A lone cysteine sits among leucines and charged side chains on the helical binding surface of the FlgN protein from Propionispora, the target here of a 64-residue minibinder. All structures and binding outcomes described are computed predictions, and none comes from an assay.

Target sequence: MQMDQEIIGLLKRKLAVLDQIAANTEQQGRFVKKQQMTGLRRLLREREALIEELGGIVGALRGKSVPPDNYEVHSLQKTIKGRQHEILDTCHQVLQNAQLVKAEIFSQLHSTRTTYQLNSRYIYQWERPVPRTRINAKV

Starting binder: QQKEKREKKERKEFFLFLLIILILQQLRLSKYITDEDSDERIEKKKKFLEKMMEELFKALKEEQ

In silico complex, binder last:
């Protein structure tokens, strides 16, 4: 017997992680639009962990045979596909907001920094521990 | 007052740095979406998103 229950468990976990990414990404759109820096940093740290978990699940599924006759597997895959469409749409909306905010900030700054200068100068602020809230929900 | 100006500039630059992180995360996320049987609609959305992200990333890197 193939490990149908292992595949179902992985797909349920994938869907749960995708739902968390979707909610997080939608909130990022609001924080980008309002230029709320501390909240955006927190959401990005949370999403980093979620994307890492998603990658592990995708990798685990890649080595497995999909049972063709299992209705629960088919139902989960269909639901997952729909959520992936929604996530891509939300990501697009967030990027549109990011482009507008980037243009506004660039017009306000007369000197610019390269990606390396921004990364080296601000990586410490990125890596500061996130307070005890949504990050704890991910651990 | 000069200190306040510098802090405002640093906050805006940190926000630009966060946008770079956002783009990189969405590139990684896009790669994990639909890595199995391809859905042509999802692949089209994914490619469009990746192109938009690459253009924004390039603009953040080269500009000004």
């Amino acid at each position: 017997m193939q490990m149908d229950q292992e595949i179902i468990g992985l797909l349920k976990r994938k869907l749960a992680v995708l739902d968390q990414i979707a909610a997080n990404t939608e909130q990022q759109g609001r924080f980008v639009k309002k230029q709320q820096m501390t909240g955006l940093r927190r959401l990005l740290r949370e999403r980093e962990a979620l994307i890492e978990e998603l990658g592990g699940i995708v990798g685990a599924l890649r080595g497995k045979s999909v049972p063709p006759d299992n209705y629960e597997v088919h139902s989960l895959q269909k639901t997952i596909k729909g959520r992936q469409h929604e996530i891509l749409d939300t990501c697009h909306q967030v990027l549109q907001n990011a482009q507008l905010v980037k243009a506004e900030i660039f017009s306000q700054l007369h000197s610019t920094r390269t990606t390396y200068q921004l990364n080296s100068r601000y990586i410490y602020q990125w890596e500061r521990p996130v307070p005890r809230t949504r990050i704890n929900a991910k651990v | 007052q000069q200190k306040e100006k510098r802090e405002k500039k640093e906050r805006k630059e940190f926000f630009l740095f966060l946008l770079i992180i956002l783009i990189l995360q969405q590139l990684r996320l896009s790669k994990y979406i639909t890595d199995e049987d391809s859905d042509e609609r999802i692949e089209k959305k994914k490619k469009f998103l990746e192109k938009m992200m690459e253009e924004l990333f390039k603009a953040l890197k080269e500009e000004q």

The binder has two helices joined by a loop. Its first helix runs past target Met37, Leu44 and Ile51, while its second lies along the stretch from target His85 to Phe106. Every substitution is in the binder, and each variant is compared with the parent, the best design up to that point.

For F14I with L22I, the model expects binding to fall. Both positions are in the first helix. Binder Ile14 keeps target Met37 and Tyr122 but no longer reaches Gln125, and Ile22 stays against target Leu44 while trading Val94 for Leu40. Salt bridges to target Arg113 and Arg121 also disappear, and the cost cannot be assigned to either substitution alone.

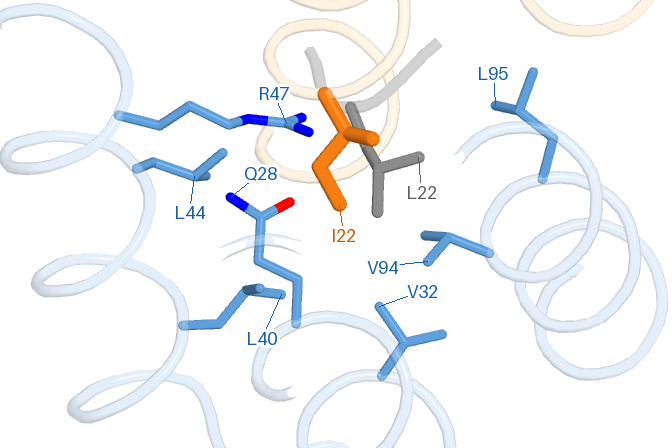
L22I is shown with the old side chain gray, the new one orange and target residues blue, including Leu40, Leu44 and Val94. Throughout, dashed lines are the polar contacts of just the one model drawn; the text follows the consensus of the predictions, so the two can differ.

With Q26Y, predicted affinity diminishes relative to the parent. Binder Gln26, in the first helix, hydrogen-bonds to target Arg47 and rests against Cys91. Tyrosine keeps Cys91 and reaches Leu95, but the hydrogen bond goes and the binder shifts. The ring seems a poor substitute for a flexible amide.

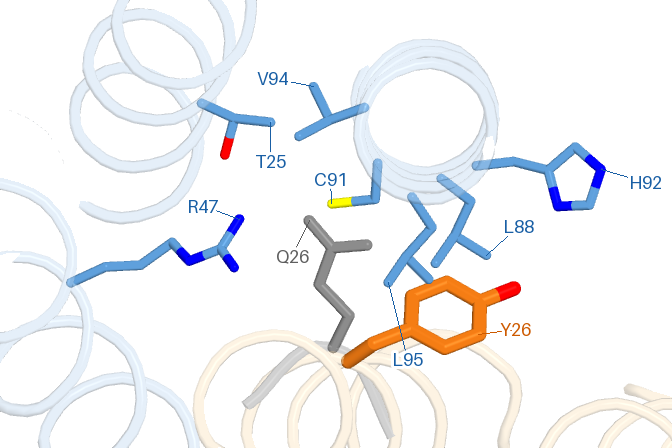
Q26Y is shown with target Arg47, Cys91 and Leu95.

Scoring of F14H with L29N places the variant's predicted binding far below the parent's. Binder His14 retains only target Met37. Further along the helix, binder Leu29 covers target Ile21 and Ile51, whereas asparagine gives up Ile21 and hydrogen-bonds to Arg47. The binder moves as well. Making two hydrophobic contact residues polar probably costs more than the new bond repays.

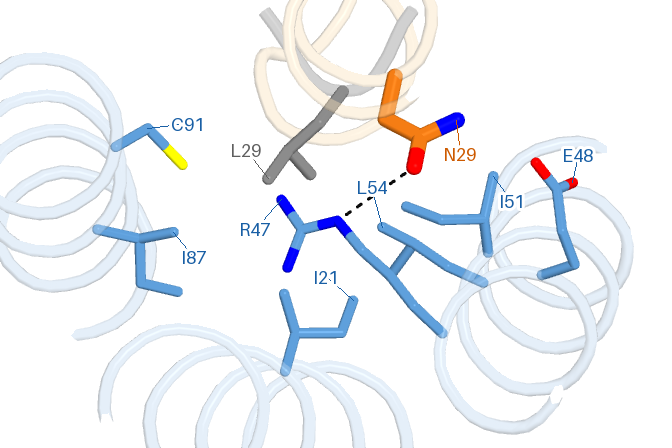
L29N is shown with target Ile21, Arg47 and Ile51.

Against the target, the variant with K8I and I33F is predicted to perform better than the parent. In the loop, binder Phe33 keeps the isoleucine's contacts with target Gln84, Ile87 and Leu88 and extends to target Leu18. Binder Lys8 has no stable partner, and Ile8 only grazes target Gln108. Fuller packing by the ring is a plausible explanation, though the binder also shifts and neither change is tested alone. This variant becomes the parent.

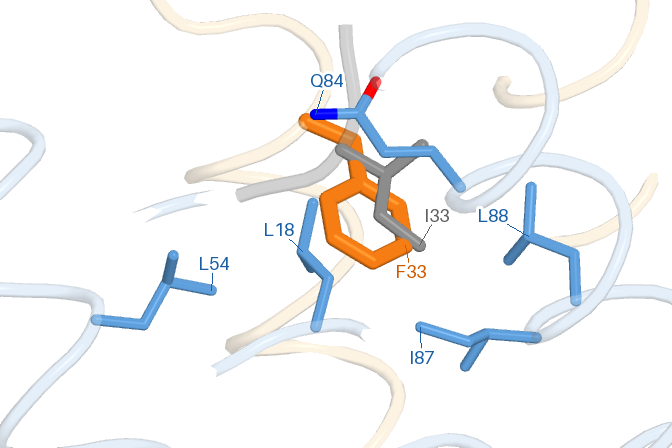
I33F is shown with target Leu18, Gln84, Ile87 and Leu88.

For L22I with A59N, binding is expected to hold, which leaves the parent in place. Binder Ile22 keeps target Leu44 and Leu95 but loses Arg47 and Cys91. In the second helix, Asn59 brushes target Lys102, where alanine meets Phe106. Position 22 can evidently accept another branched hydrophobic side chain, at least in this pairing.

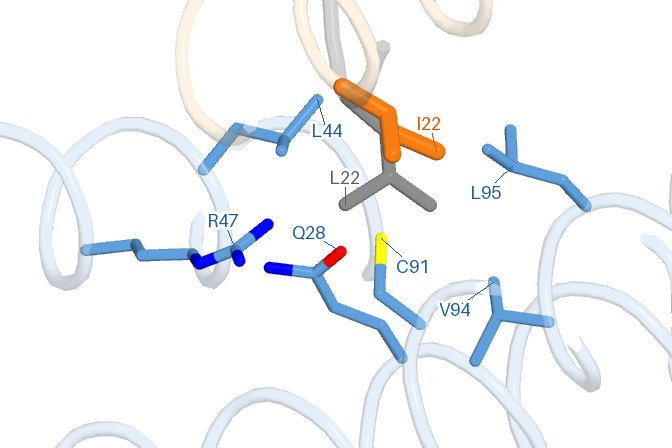
L22I is shown with target Leu44, Arg47, Cys91 and Leu95.

Y32I with R41Q leaves predicted affinity weaker than the parent's. At the end of the first helix, binder Tyr32 spreads across target Ile51, Leu54, Gly55 and Val58, while isoleucine reaches only Leu54. Binder residue 41, in the second helix, loses its contact with target His85. A glycine leaves room on a helix for a broad ring, so the lost cover may matter, but either change could be responsible.

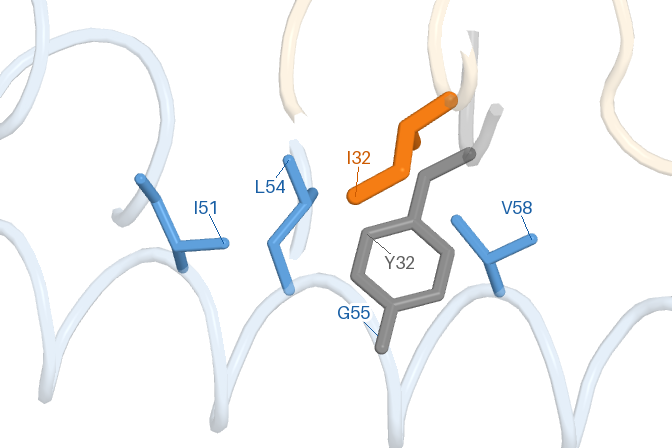
Y32I is shown with target Ile51, Leu54, Gly55 and Val58.

Scoring puts Q2S with F48Y below the parent in predicted binding. Binder residue 2 makes no lasting target contact in either form, and residue 48, in the second helix, lies against target His92 with either ring. Binder Leu22 loses target Arg47 and Cys91. The added hydroxyl may be unwelcome, but the local contacts do not explain the drop.

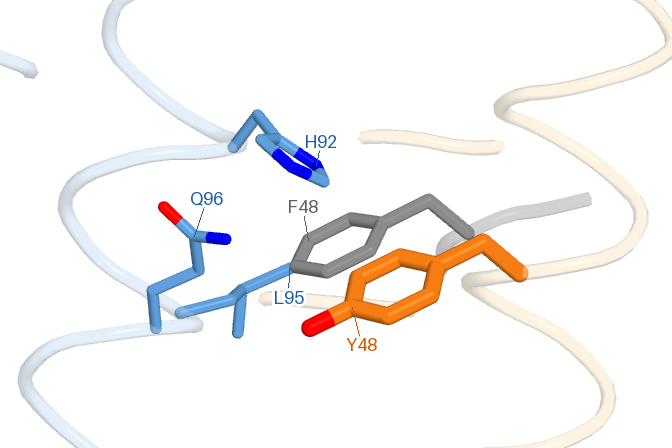
F48Y is shown with target His92, Leu95 and Gln96.

The variant with I21F and L60V is modelled as performing worse against the target than the parent. Binder Ile21 touches target Leu44 and Trp126; phenylalanine keeps Leu44 but meets charged Glu48 in place of the tryptophan, perhaps a less suitable neighbor for a nonpolar ring. Near the binder's C-terminus, Val60 loses leucine's marginal contact with target Tyr116.

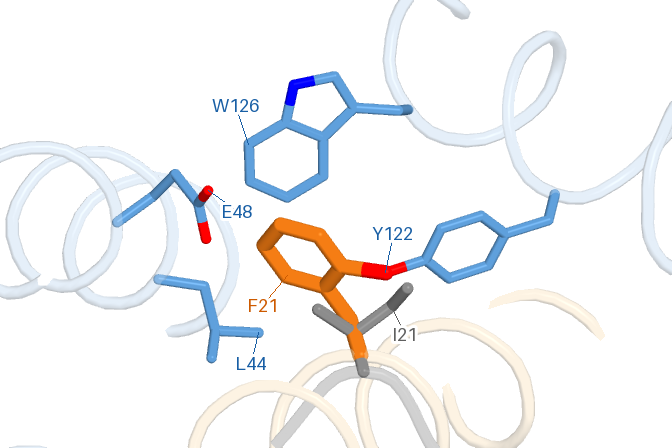
I21F is shown with target Leu44, Glu48 and Trp126.

For L18D with E36F, the model expects binding to fall sharply. Binder Leu18, midway along the first helix, lies against target Arg41 and Leu44. Aspartate keeps both and forms a salt bridge with the arginine, but it also puts a charge beside a leucine, where shedding water is likely to be costly. The loop change may contribute too, as binder Phe36 leans on target Arg62 where glutamate only skims Leu61.

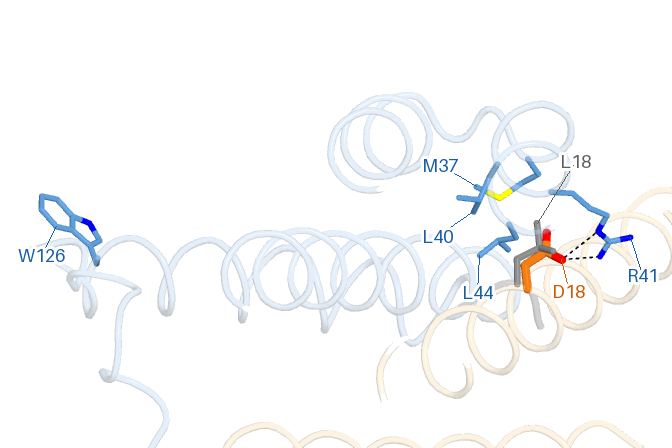
L18D is shown with target Leu40, Arg41 and Leu44.

With K12Y, predicted affinity improves over the parent. Binder Lys12, in the first helix, contacts target Ile105 and Leu109, while tyrosine sits against Ile105 and Phe106. An aromatic ring probably suits this hydrophobic patch better than a charged chain. The binder also resettles, and its Gln26 gains a hydrogen bond to the backbone of target Cys91. Tyr12 is carried forward into the new parent.

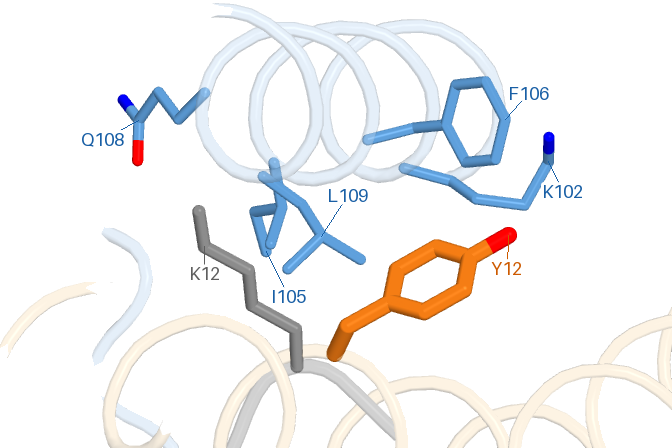
K12Y is shown with target Ile105, Phe106 and Leu109.

Scoring of F15L with Q64W predicts binding level with the parent, which is kept. Binder Leu15 holds target Met37, Val101 and Lys102 but falls short of Ala98 and Ile105, which phenylalanine reaches. At the binder's tail, Trp64 finds target Phe106 and Leu109, where glutamine has no steady partner. The binder shifts, and a loss at one position may offset a gain at the other.

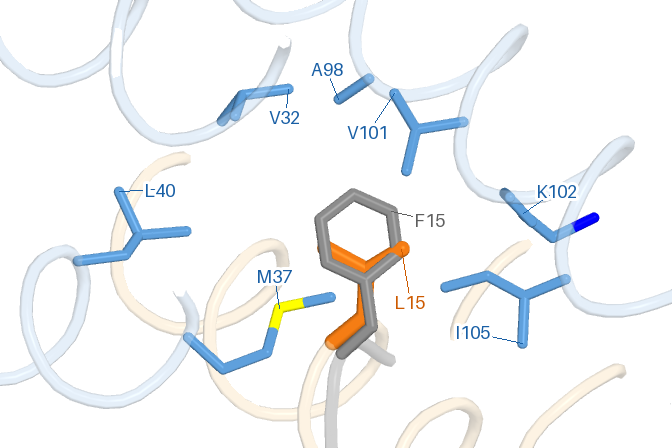
F15L is shown with target Met37, Ala98, Val101, Lys102 and Ile105.

The variant with K5E and D37E is predicted to perform on par with the parent and is not adopted. Near the N-terminus, binder residue 5 leaves target Leu109 for a salt bridge with Arg113, while loop residue 37 stays against target Leu88. A charge pair at the edge of an interface competes with water, which may be why it adds so little.

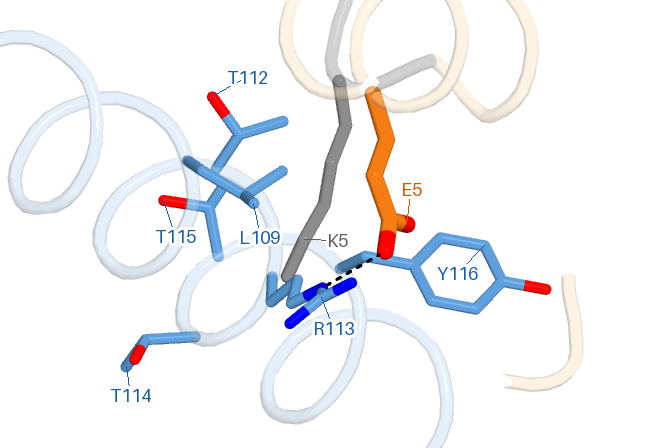
K5E is shown with target Leu109 and Arg113.

For I21V with Q26V, the model expects weaker binding. Binder Val21 still touches target Leu44, as isoleucine does. Val26 keeps target Cys91 but loses Leu95 and the backbone hydrogen bond, which its side chain cannot make. That makes position 26 the likelier cause, although this pair does not separate the two.

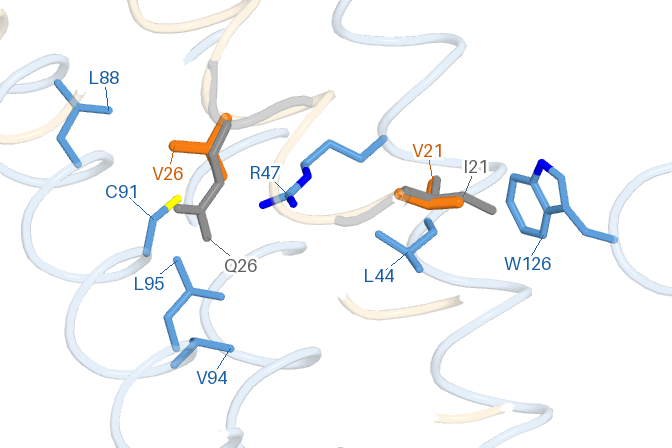
Q26V and I21V are shown with target Leu44, Cys91 and Leu95.

With Q26S alone, predicted affinity is lower than the parent's. Serine is polar, but it makes only glancing contact with target Cys91 and Leu95, and the backbone hydrogen bond is gone. Taken with tyrosine and valine, this suggests that binder position 26 needs glutamine's combination of reach and hydrogen-bonding geometry.

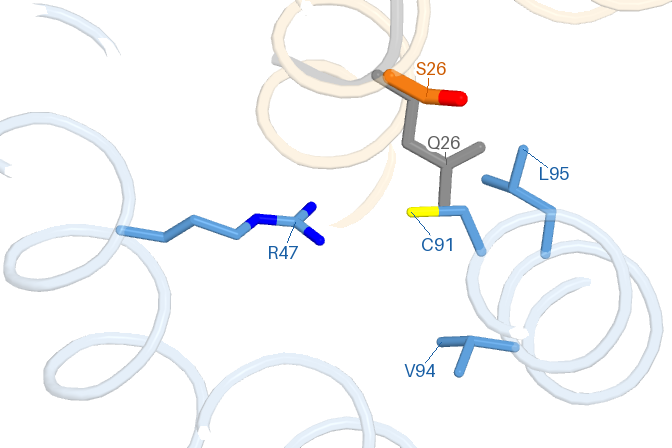
Q26S is shown with target Arg47, Cys91 and Leu95.

Scoring places L22E below the parent in predicted binding. Like the leucine, binder Glu22 lies against target Leu44, and it adds a salt bridge to Arg47. Neighboring binder Ile23 loses target Leu95. As with aspartate at binder position 18, an arginine partner seems insufficient compensation for a carboxylate on this hydrophobic surface.

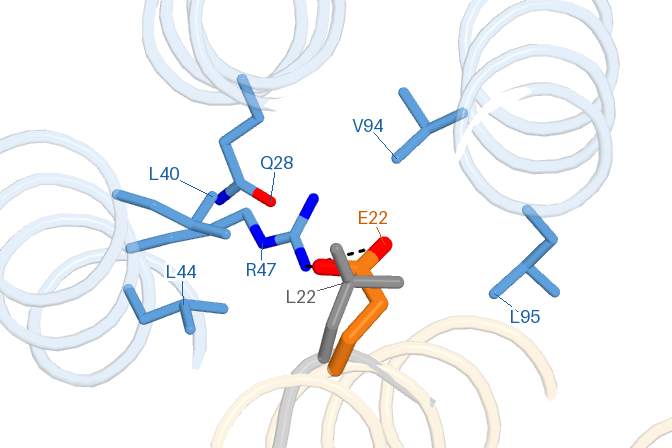
L22E is shown with target Leu44, Arg47 and Leu95.

Against the target, the E7V variant is expected to perform about as well as the parent, which stays. Neither side chain, early in the first helix, makes a persistent target contact. Binder Arg11 picks up a hydrogen bond to target Gln108 without evident benefit.

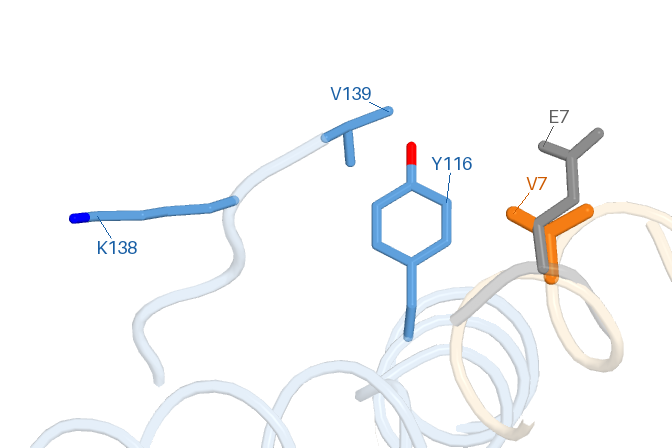
E7V is shown with target Tyr116, Lys138 and Val139.

For F48H, the model expects binding to drop. In this parent, binder Phe48 rests against target Leu95 and Gln99, whereas histidine holds no stable contact, and binder Glu55 also loses its packing against target Lys102. Together with the tyrosine variant, this hints that the position prefers a wholly nonpolar ring.

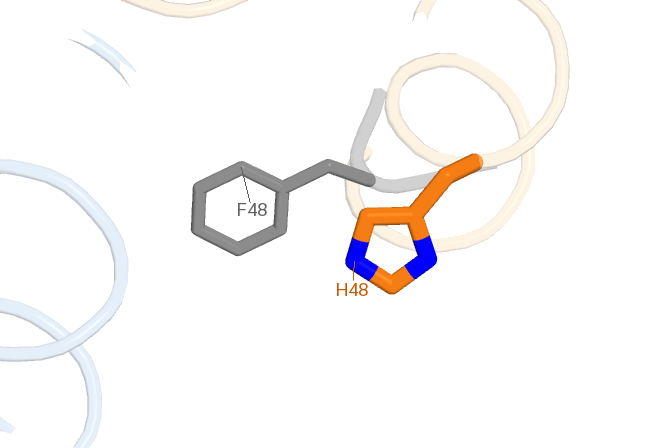
F48H is shown with the old binder laid onto the new pose, and no target residue is close enough to be drawn.

The best design overall carries K8I, K12Y and I33F. It is predicted to bind far better than the starting design, and its interface is modelled with confidence.

Final binder: QQKEKREIKERYEFFLFLLIILILQQLRLSKYFTDEDSDERIEKKKKFLEKMMEELFKALKEEQ

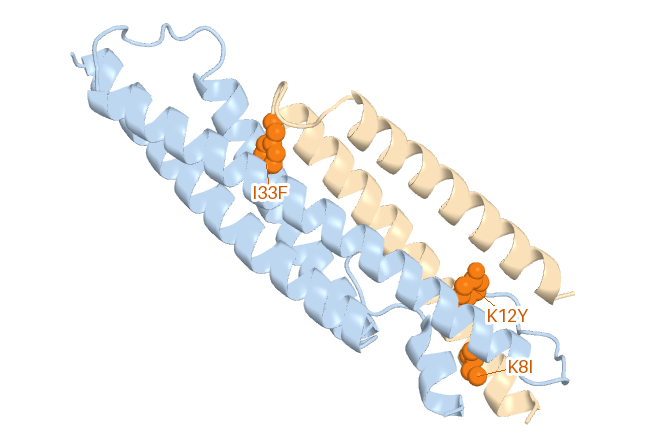
The whole final complex is shown with the target pale blue, the binder pale orange and the side chains that differ from the start as orange spheres.

The predictions favor a binder that covers this target's hydrophobic patches, with aromatic rings at either end of the first helix's contact strip. Binder Tyr12, against target Ile105 and Phe106, has the clearest support. Phe33, against target Leu18, Ile87 and Leu88, improves the design in company with Ile8. Between the rings, the favored arrangement keeps a large hydrophobe at binder position 15 near target Val101, aliphatic residues at 18, 21 and 22 around target Leu44, and Leu29 and Tyr32 over target Ile51, though most of this evidence comes from paired substitutions. On the second helix, phenylalanine is preferred at 48.

Polar groups are favored where they reach a specific partner. Binder Gln26 bonds to the backbone of target Cys91, and the unvaried Gln25 and Arg28 engage target Arg47 and Glu48 in the final model. The predictions argue against trading interface leucines for acidic or polar residues, even for a new salt bridge or hydrogen bond, and against shrinking Tyr32 or replacing Gln26.